Designing a nanobody against a bacterial sulfur carrier protein

The target is the sulfur carrier subunit of bacterial molybdopterin synthase, a small protein that delivers sulfur during molybdenum cofactor synthesis.

Target sequence: MIVEVRYFAVLRERAGLAAESVETAVGTAAELYDELAARHAFDLPRTLLRVAVNEEFADWSHRLSPGDRIVFIPPVAGG

Starting nanobody sequence: EVQLVESGGGLVQPGGSLRLSCAASGSSISEYLMAWYRQAPGKGRELVAGISRRGRTYYADSVKGRFTISRDNAKNTLYLQMNSLRPEDTAVYYCAFLRFSWDHDHYEDYWGQGTLVTVSS

Structure prediction before any mutation:
Amino acid sequence: MIVEVRYFAVLRERAGLAAESVETAVGTAAELYDELAARHAFDLPRTLLRVAVNEEFADWSHRLSPGDRIVFIPPVAGG
Amino acid sequence: EVQLVESGGGLVQPGGSLRLSCAASGSSISEYLMAWYRQAPGKGRELVAGISRRGRTYYADSVKGRFTISRDNAKNTLYLQMNSLRPEDTAVYYCAFLRFSWDHDHYEDYWGQGTLVTVSS
Repeated sequence: MIVEVRYFAVLRERAGLAAESVETAVGTAAELYDELAARHAFDLPRTLLRVAVNEEFADWSHRLSPGDRIVFIPPVAGG
Repeated sequence: EVQLVESGGGLVQPGGSLRLSCAASGSSISEYLMAWYRQAPGKGRELVAGISRRGRTYYADSVKGRFTISRDNAKNTLYLQMNSLRPEDTAVYYCAFLRFSWDHDHYEDYWGQGTLVTVSS
């Protein structure tokens, strides 16, 4: 399936891009993050992140649907 | 500048109720994704309930039927009504407001300071 992913802050810096269409065979947001973390060499564990899907906060067990718009929300340093 | 001020935490017996408030200033709450998170001692922070910009509410399975998220745009305040409280609901509760743009690097993530809820006999 194809999903859309948007990166901010340190994740955007590590990925080298702001957004991408991702073709994936995984079923959950957690698995998607692990796949993208390996691909982009992210070193933030999921315990430090939140996820939002289609403008709603989600948990990591969220089941992906084709066309989902996914944001990984890194911790902010205040300001 | 958006500021979030939480209130309503405290000590309550199992089966009791509390209502948490998150008063916002600096911007209209209707512009944000809003949620309550909680963090129990020794555990990670978990999503409790959220409300979309369109007003759709959603809940963690552990609180469905017991907790209700709501907002009052006129008072610029987010609420969490917690009923049938259990000892495992003991945590620091945080409100979080997120706004971002898909098309450019606009990213705002605001948190309250947290309010402690203790459920104990």

Residues are numbered sequentially along each chain, not by an antibody scheme. The target's site spans several strands, neighboring loops and part of a helix. It combines the hydrophobic F8, F57, V71, I73 and V76 with the basic R6, R12 and R50 and the acidic E55 and E56. The nanobody meets it with all three CDR loops and some framework residues.

Every structure and binding outcome here comes from prediction rather than experiment. Each round applies two swaps to the current lead, initially the starting nanobody, and compares the result with that lead.

Round 1 swaps F to I at position 100 and Y to L at position 107, both in CDR3. F100 rests against target F8 and V71, while Y107 touches target F8 and I73 and hydrogen bonds to the backbone of P74. The result is a large predicted loss. The variant cannot be placed reliably on the target. Removing both rings around F8 may leave too little complementary surface, though neither swap can be blamed alone.

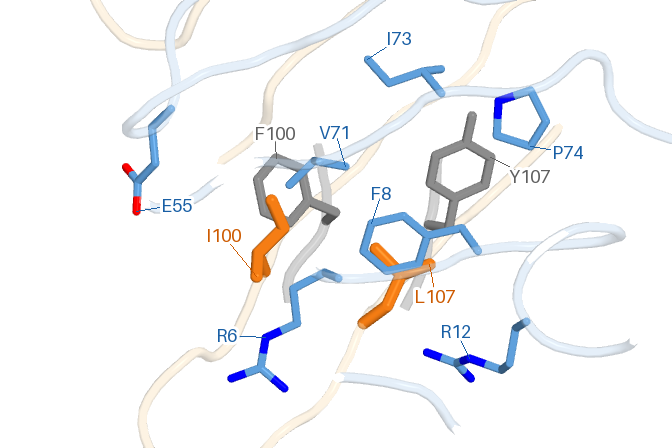
F to I at position 100 and Y to L at position 107 near target F8, V71, I73 and P74, with old side chains gray, new ones orange and target residues blue. These views use one predicted model apiece and draw its polar contacts as dashes; the description keeps to bonds found in a majority of the models.

Round 2 swaps Y to K at position 58, in CDR2, and Y to I at position 107. Y58 lies against target E56 and F57 and hydrogen bonds to the F57 backbone, and Y107 sits by target F8, I73 and P74. The calculation favors this pair, which becomes the current lead. K58 only brushes target F57, A58 and D59, while I107 contacts target F8 and V76. Isoleucine plausibly suits that nonpolar patch, and lysine the acidic neighborhood, but their contributions cannot be separated.

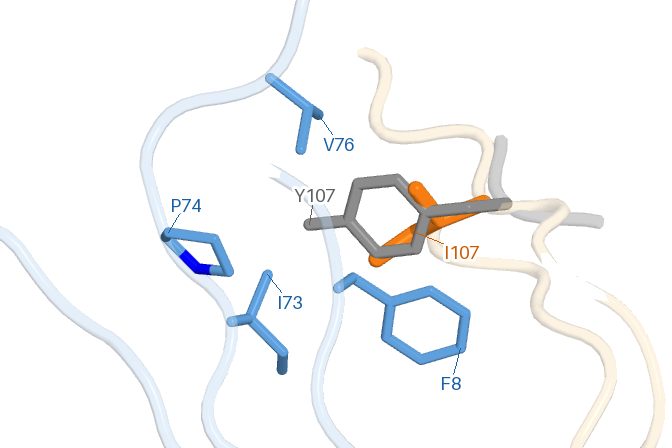
Y to I at position 107, with target F8, I73, P74 and V76.

Round 3 swaps F to P at position 100 and Y to N at position 110. F100 covers target F8 and V71, whereas Y110 has no lasting target contact. The predicted effect is strongly negative. No dependable binding arrangement emerges. Proline removes the ring and restricts the backbone, either of which could upset CDR3.

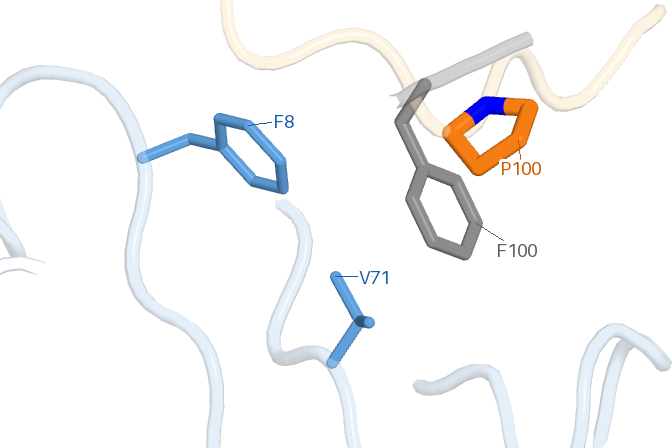
F to P at position 100, overlaid on the earlier design's pose, with target F8 and V71.

Round 4 swaps S to D at position 101 and E to Y at position 108. S101 grazes target R6 and F8, and E108 makes no stable contact. The variant underperforms in silico. Neither new residue engages the target, and the binder's W102 moves toward target F8 and away from E4, V5 and R69. An altered loop shape may be responsible.

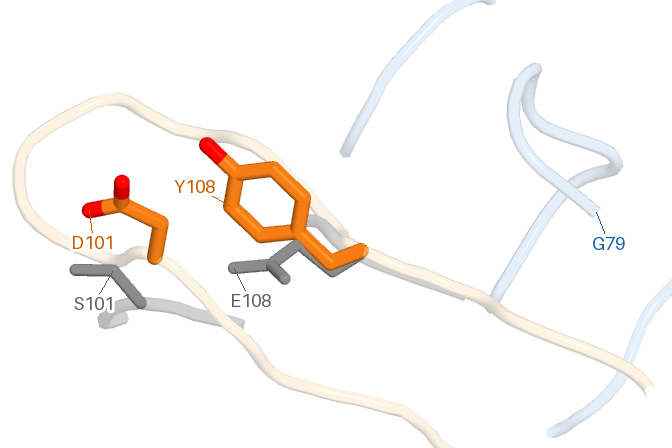
S to D at position 101 and E to Y at position 108, with target G79.

Round 5 swaps E to Q at position 108 and Y to F at position 110, where neither old residue steadily touches the target. This design is expected to be a much weaker binder. The new residues also stay clear of the target. The binder's H104 loses its backbone hydrogen bond to target R6, but other contacts appear, so the contacts do not explain so large a drop.

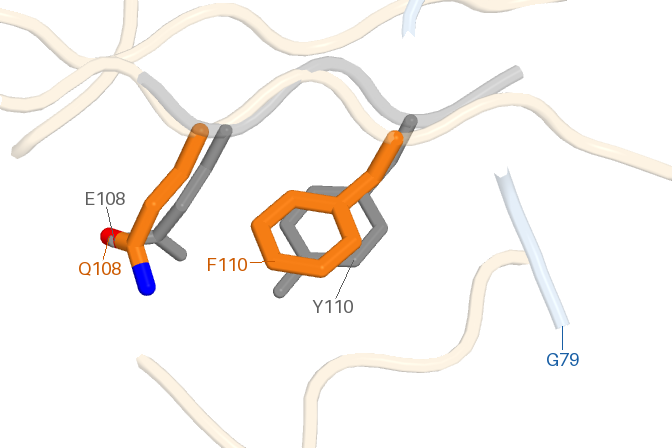
E to Q at position 108 and Y to F at position 110, with target G79.

Round 6 swaps S to F at position 101 and D to W at position 109. S101 is at the fringe of target R6 and F8, while D109 forms a salt bridge with target R50 and touches V76. The calculation strongly disfavors the pair. F101 remains peripheral, and W109 spreads over target R50, F57, I73 and V76. The added surface apparently does not make up for the lost charge pairing.

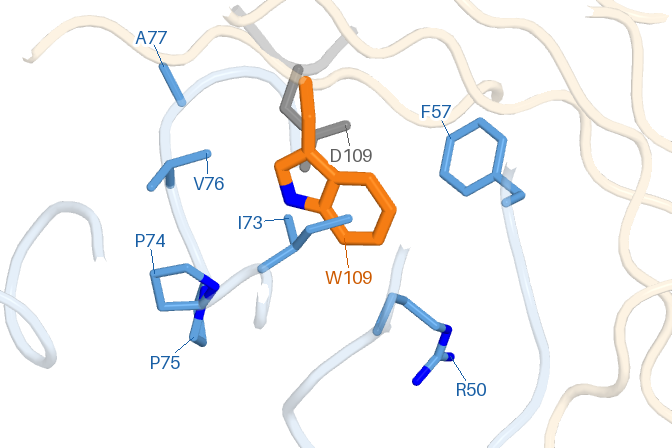
D to W at position 109, with target R50, F57, I73 and V76.

Round 7 swaps W to R at position 102 and Y to R at position 110. W102 lies across target E4, V5, R6, R69, I70 and V71, with a backbone hydrogen bond to R6, while Y110 is off the interface. A predicted loss follows. R102 holds no steady contact, R110 just reaches target G78, and the binder's H104 loses its hydrogen bond to R6. Arginine probably replaces a broad ring poorly on strands that already carry arginines.

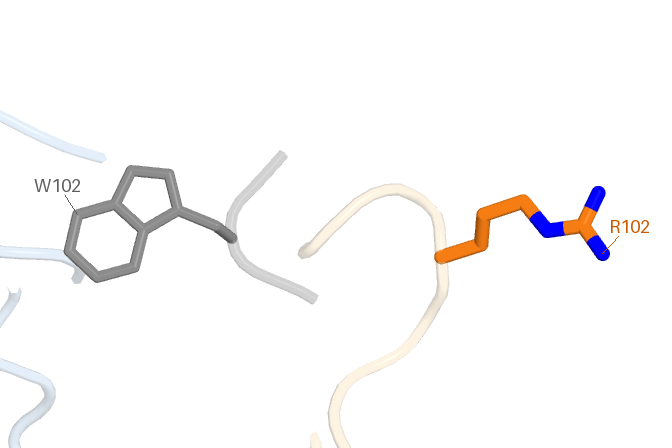
W to R at position 102, with the old binder overlaid on the new pose and no target residues drawn.

Round 8 swaps S to G at position 101 and Y to V at position 110. The serine skims target R6 and F8, and the tyrosine has no regular target partner. The predicted effect is negative. Contacts at both positions are essentially unchanged and offer no explanation, although glycine could loosen the loop.

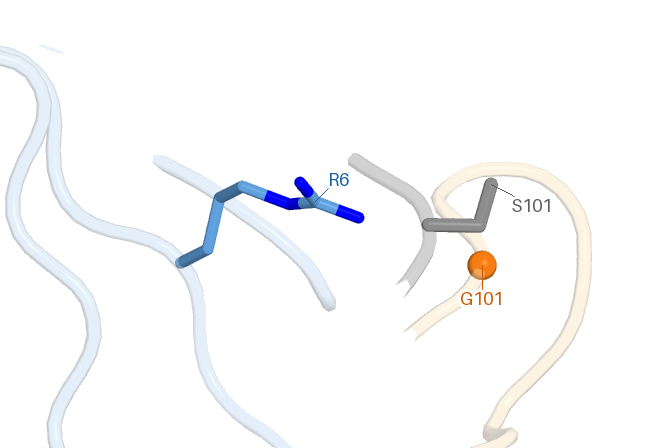
S to G at position 101, with target R6.

Round 9 swaps L to V at position 33, in CDR1, and F to Y at position 100. L33 touches target E55, E56 and F57, and F100 touches target F8 and V71. The variant underperforms badly in silico. The shorter V33 no longer reaches E55, while Y100 keeps the old contacts and adds E55. Looser packing or an awkwardly buried hydroxyl might account for the result.

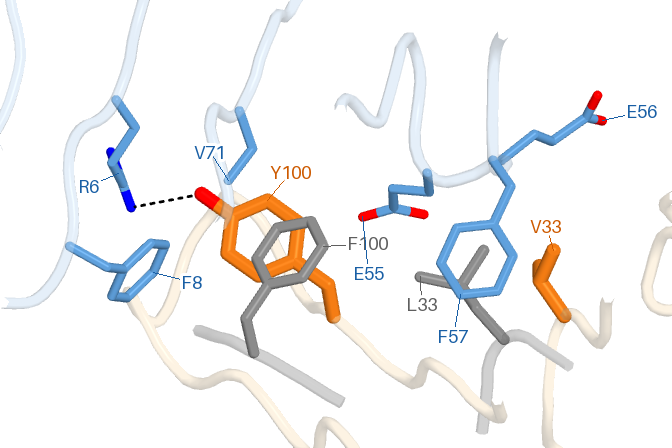
L to V at position 33 and F to Y at position 100, with target F8, E55, E56, F57 and V71.

Round 10 swaps R to K at position 56 and I to E at position 107. The binder's R56 forms a salt bridge with target E56, and I107 sits against target F8 and V76. The outcome is a large predicted loss. K56 preserves the bridge, while E107 keeps F8 but loses V76. A carboxylate on this hydrophobic patch is the likelier cause.

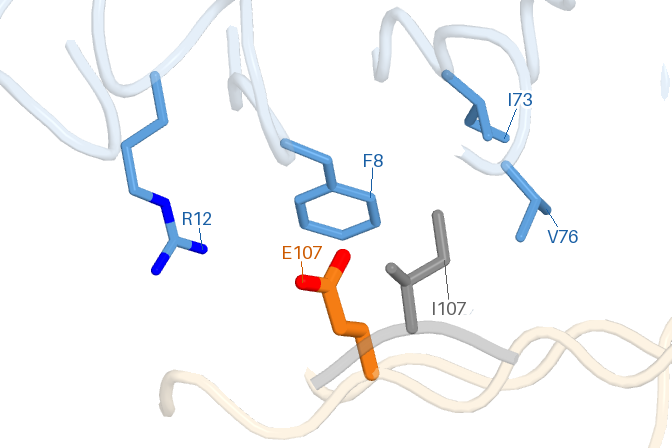
I to E at position 107, with target F8, R12, I73 and V76.

Round 11 swaps S to T at position 101 and D to K at position 105. S101 lightly touches target R6 and F8, and D105 forms a salt bridge with target R12. This pair is heavily disfavored by the calculation. T101 behaves much like serine, and K105 still lies against R12 but without the bridge. Putting a positive charge beside that arginine probably turns attraction into repulsion.

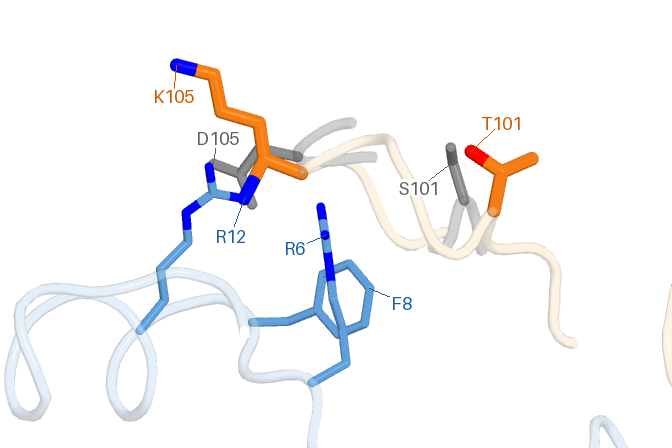
D to K at position 105 and S to T at position 101, with target R6, F8 and R12.

Round 12 swaps K to R at position 58 and A to V at position 96. K58 makes only glancing contact with target F57, A58 and D59, as A96 does with target R50 and F57. The result is a predicted gain, and the variant becomes the current lead. R58 forms a salt bridge with target E56, while V96 remains marginal. Elsewhere, the binder's Y37 contacts target F57 and its D105 bridges to target R6. The new charge pair at E56 is an appealing explanation, but valine may contribute.

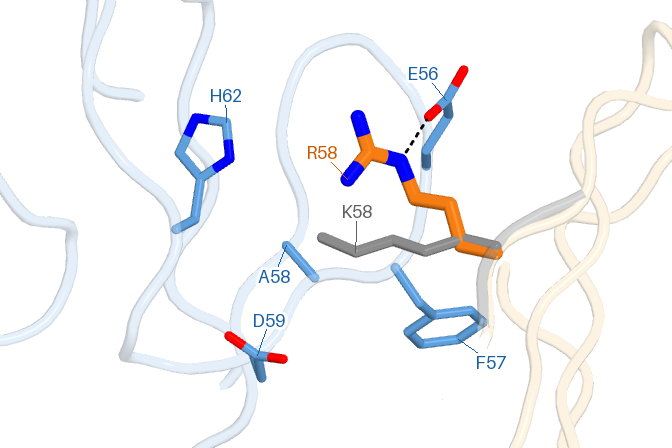
K to R at position 58, with target E56, F57, A58, D59 and H62.

Round 13 swaps V to T at position 96 and D to L at position 105. V96 grazes target R50 and F57, and D105 bridges to target R6 and R12. The predicted effect is sharply negative. T96 gains a hydrogen bond to R50 and closer contact with F57, but L105 merely leans on R12. The lost salt bridges seem to outweigh those additions.

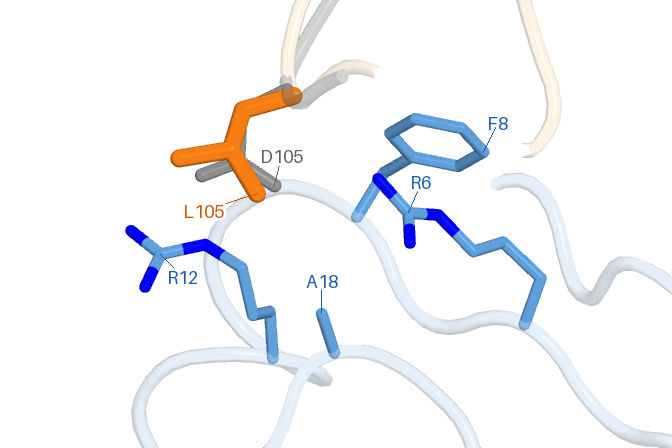
D to L at position 105, with target R6, F8, R12 and A18.

Round 14 swaps R to E at position 56 and W to Y at position 102. The binder's R56 pairs with target E56, and W102 covers the target strands around R6 and V71. The variant is expected to be a weaker binder. The new glutamate faces a like charge in target E56, and Y102 touches only target R6 and F8. The binder's H104 and D105 also lose their bonds to R6. Both repulsion and reduced strand coverage could contribute.

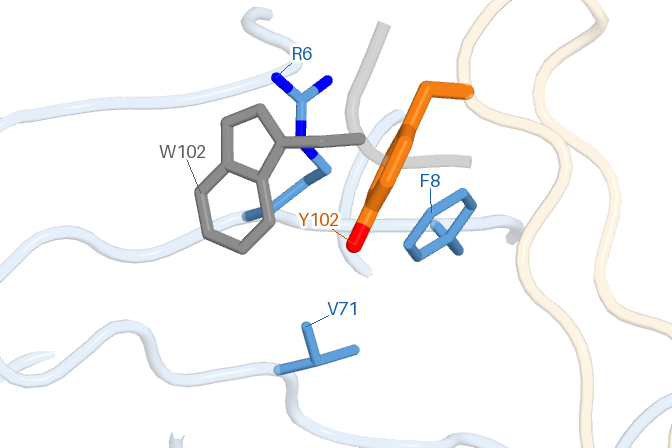
W to Y at position 102, with the old binder overlaid on the new pose, and target R6, F8 and V71.

Round 15 swaps M to Y at position 34 and D to G at position 105. M34 has slight contact with target F57, while D105 pairs with target R6 and R12. The calculation gives a large predicted loss. Y34 stays marginal, G105 hardly reaches target F8 and R12, and the binder's H104 loses its hydrogen bond to R6. With lysine, leucine and glycine all appearing in poor variants, the negative charge at position 105 probably matters.

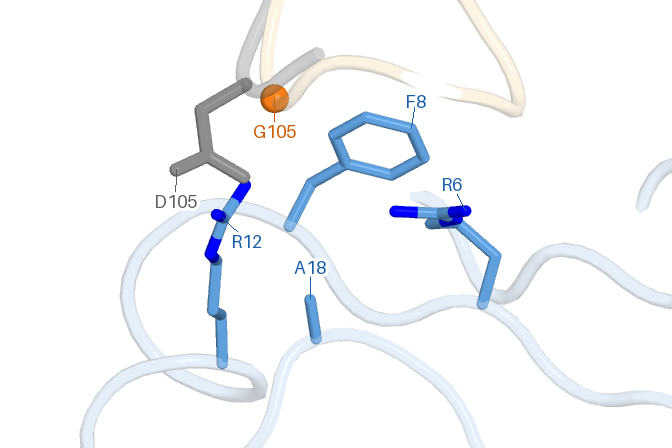
D to G at position 105, with target R6, F8, R12 and A18.

Round 16 swaps A to Q at position 35 and L to E at position 98. Both old residues touch target F57, and L98 also meets target I73. The design underperforms by a wide margin in silico. The nanobody shifts on the target, and Q35 makes no steady contact. E98 bridges to target R50 and keeps F57 but loses I73, while the binder's Y37 leaves R50 and F57. Polar side chains likely disrupt the hydrophobic enclosure of F57, even though new hydrogen bonds form elsewhere.

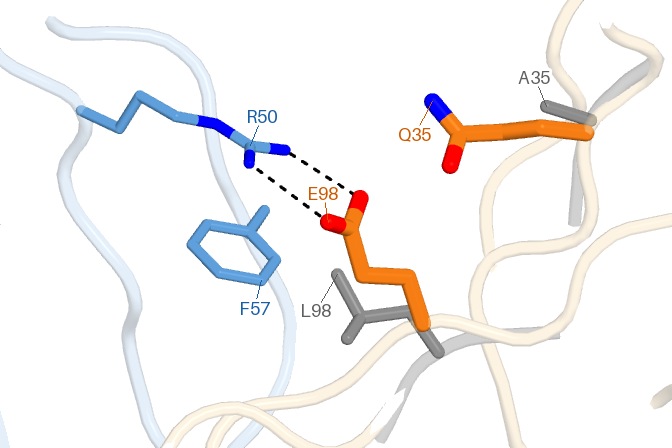
A to Q at position 35 and L to E at position 98, with the old binder overlaid on the new pose, and target R50 and F57.

Round 17 swaps L to H at position 33 and W to F at position 102. L33 rests on target E55, E56 and F57, and W102 spans the target strands from E4 to R6 and from R69 to V71. The pair is strongly disfavored by the calculation. H33 hydrogen bonds to the E55 backbone but loses E56, and F102 retains the tryptophan's contacts except I70. These modest changes do not fully explain the drop, though both swaps may reduce nonpolar coverage.

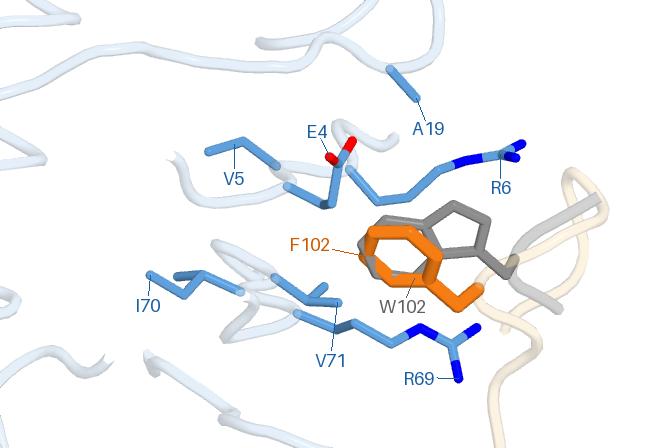
W to F at position 102, with target E4, V5, R6, R69, I70 and V71.

The best design overall comes from round 12 and carries Y to R at position 58, A to V at position 96 and Y to I at position 107. It is expected to be a much stronger binder than the starting nanobody, although its modelled interface is only moderately confident.

Final nanobody sequence: EVQLVESGGGLVQPGGSLRLSCAASGSSISEYLMAWYRQAPGKGRELVAGISRRGRTRYADSVKGRFTISRDNAKNTLYLQMNSLRPEDTAVYYCVFLRFSWDHDHIEDYWGQGTLVTVSS

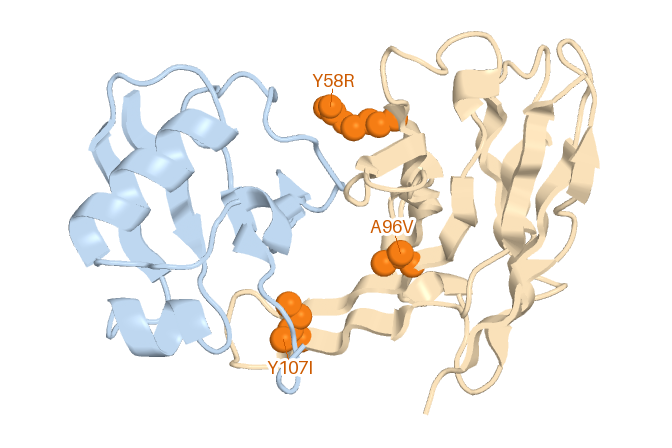
The final complex, with the target pale blue, the binder pale orange and side chains that differ from the start as orange spheres.

The predictions favor a binder that covers this target's hydrophobic patches and answers the surrounding charges. Target F57 is enclosed by the binder's L33, A35, Y37, L47 and L98. Target F8 is met by phenylalanine at position 100 and isoleucine at 107, and the strands around R6 and V71 by the broad ring of tryptophan at 102. Aspartates are favored at 105, facing target R6 and R12, and at 109, facing target R50. Arginines at 53, 56 and 58 answer target E55 and E56.

The calculations argue against polar or charged residues on the hydrophobic patches, against replacing F100 or W102 even with other aromatics, and against trading a salt bridge for bulk. They also suggest caution at binder positions 101, 108 and 110, where every variant is a predicted loss despite little direct contact. Because all swaps come in pairs, these preferences for individual positions remain inferences.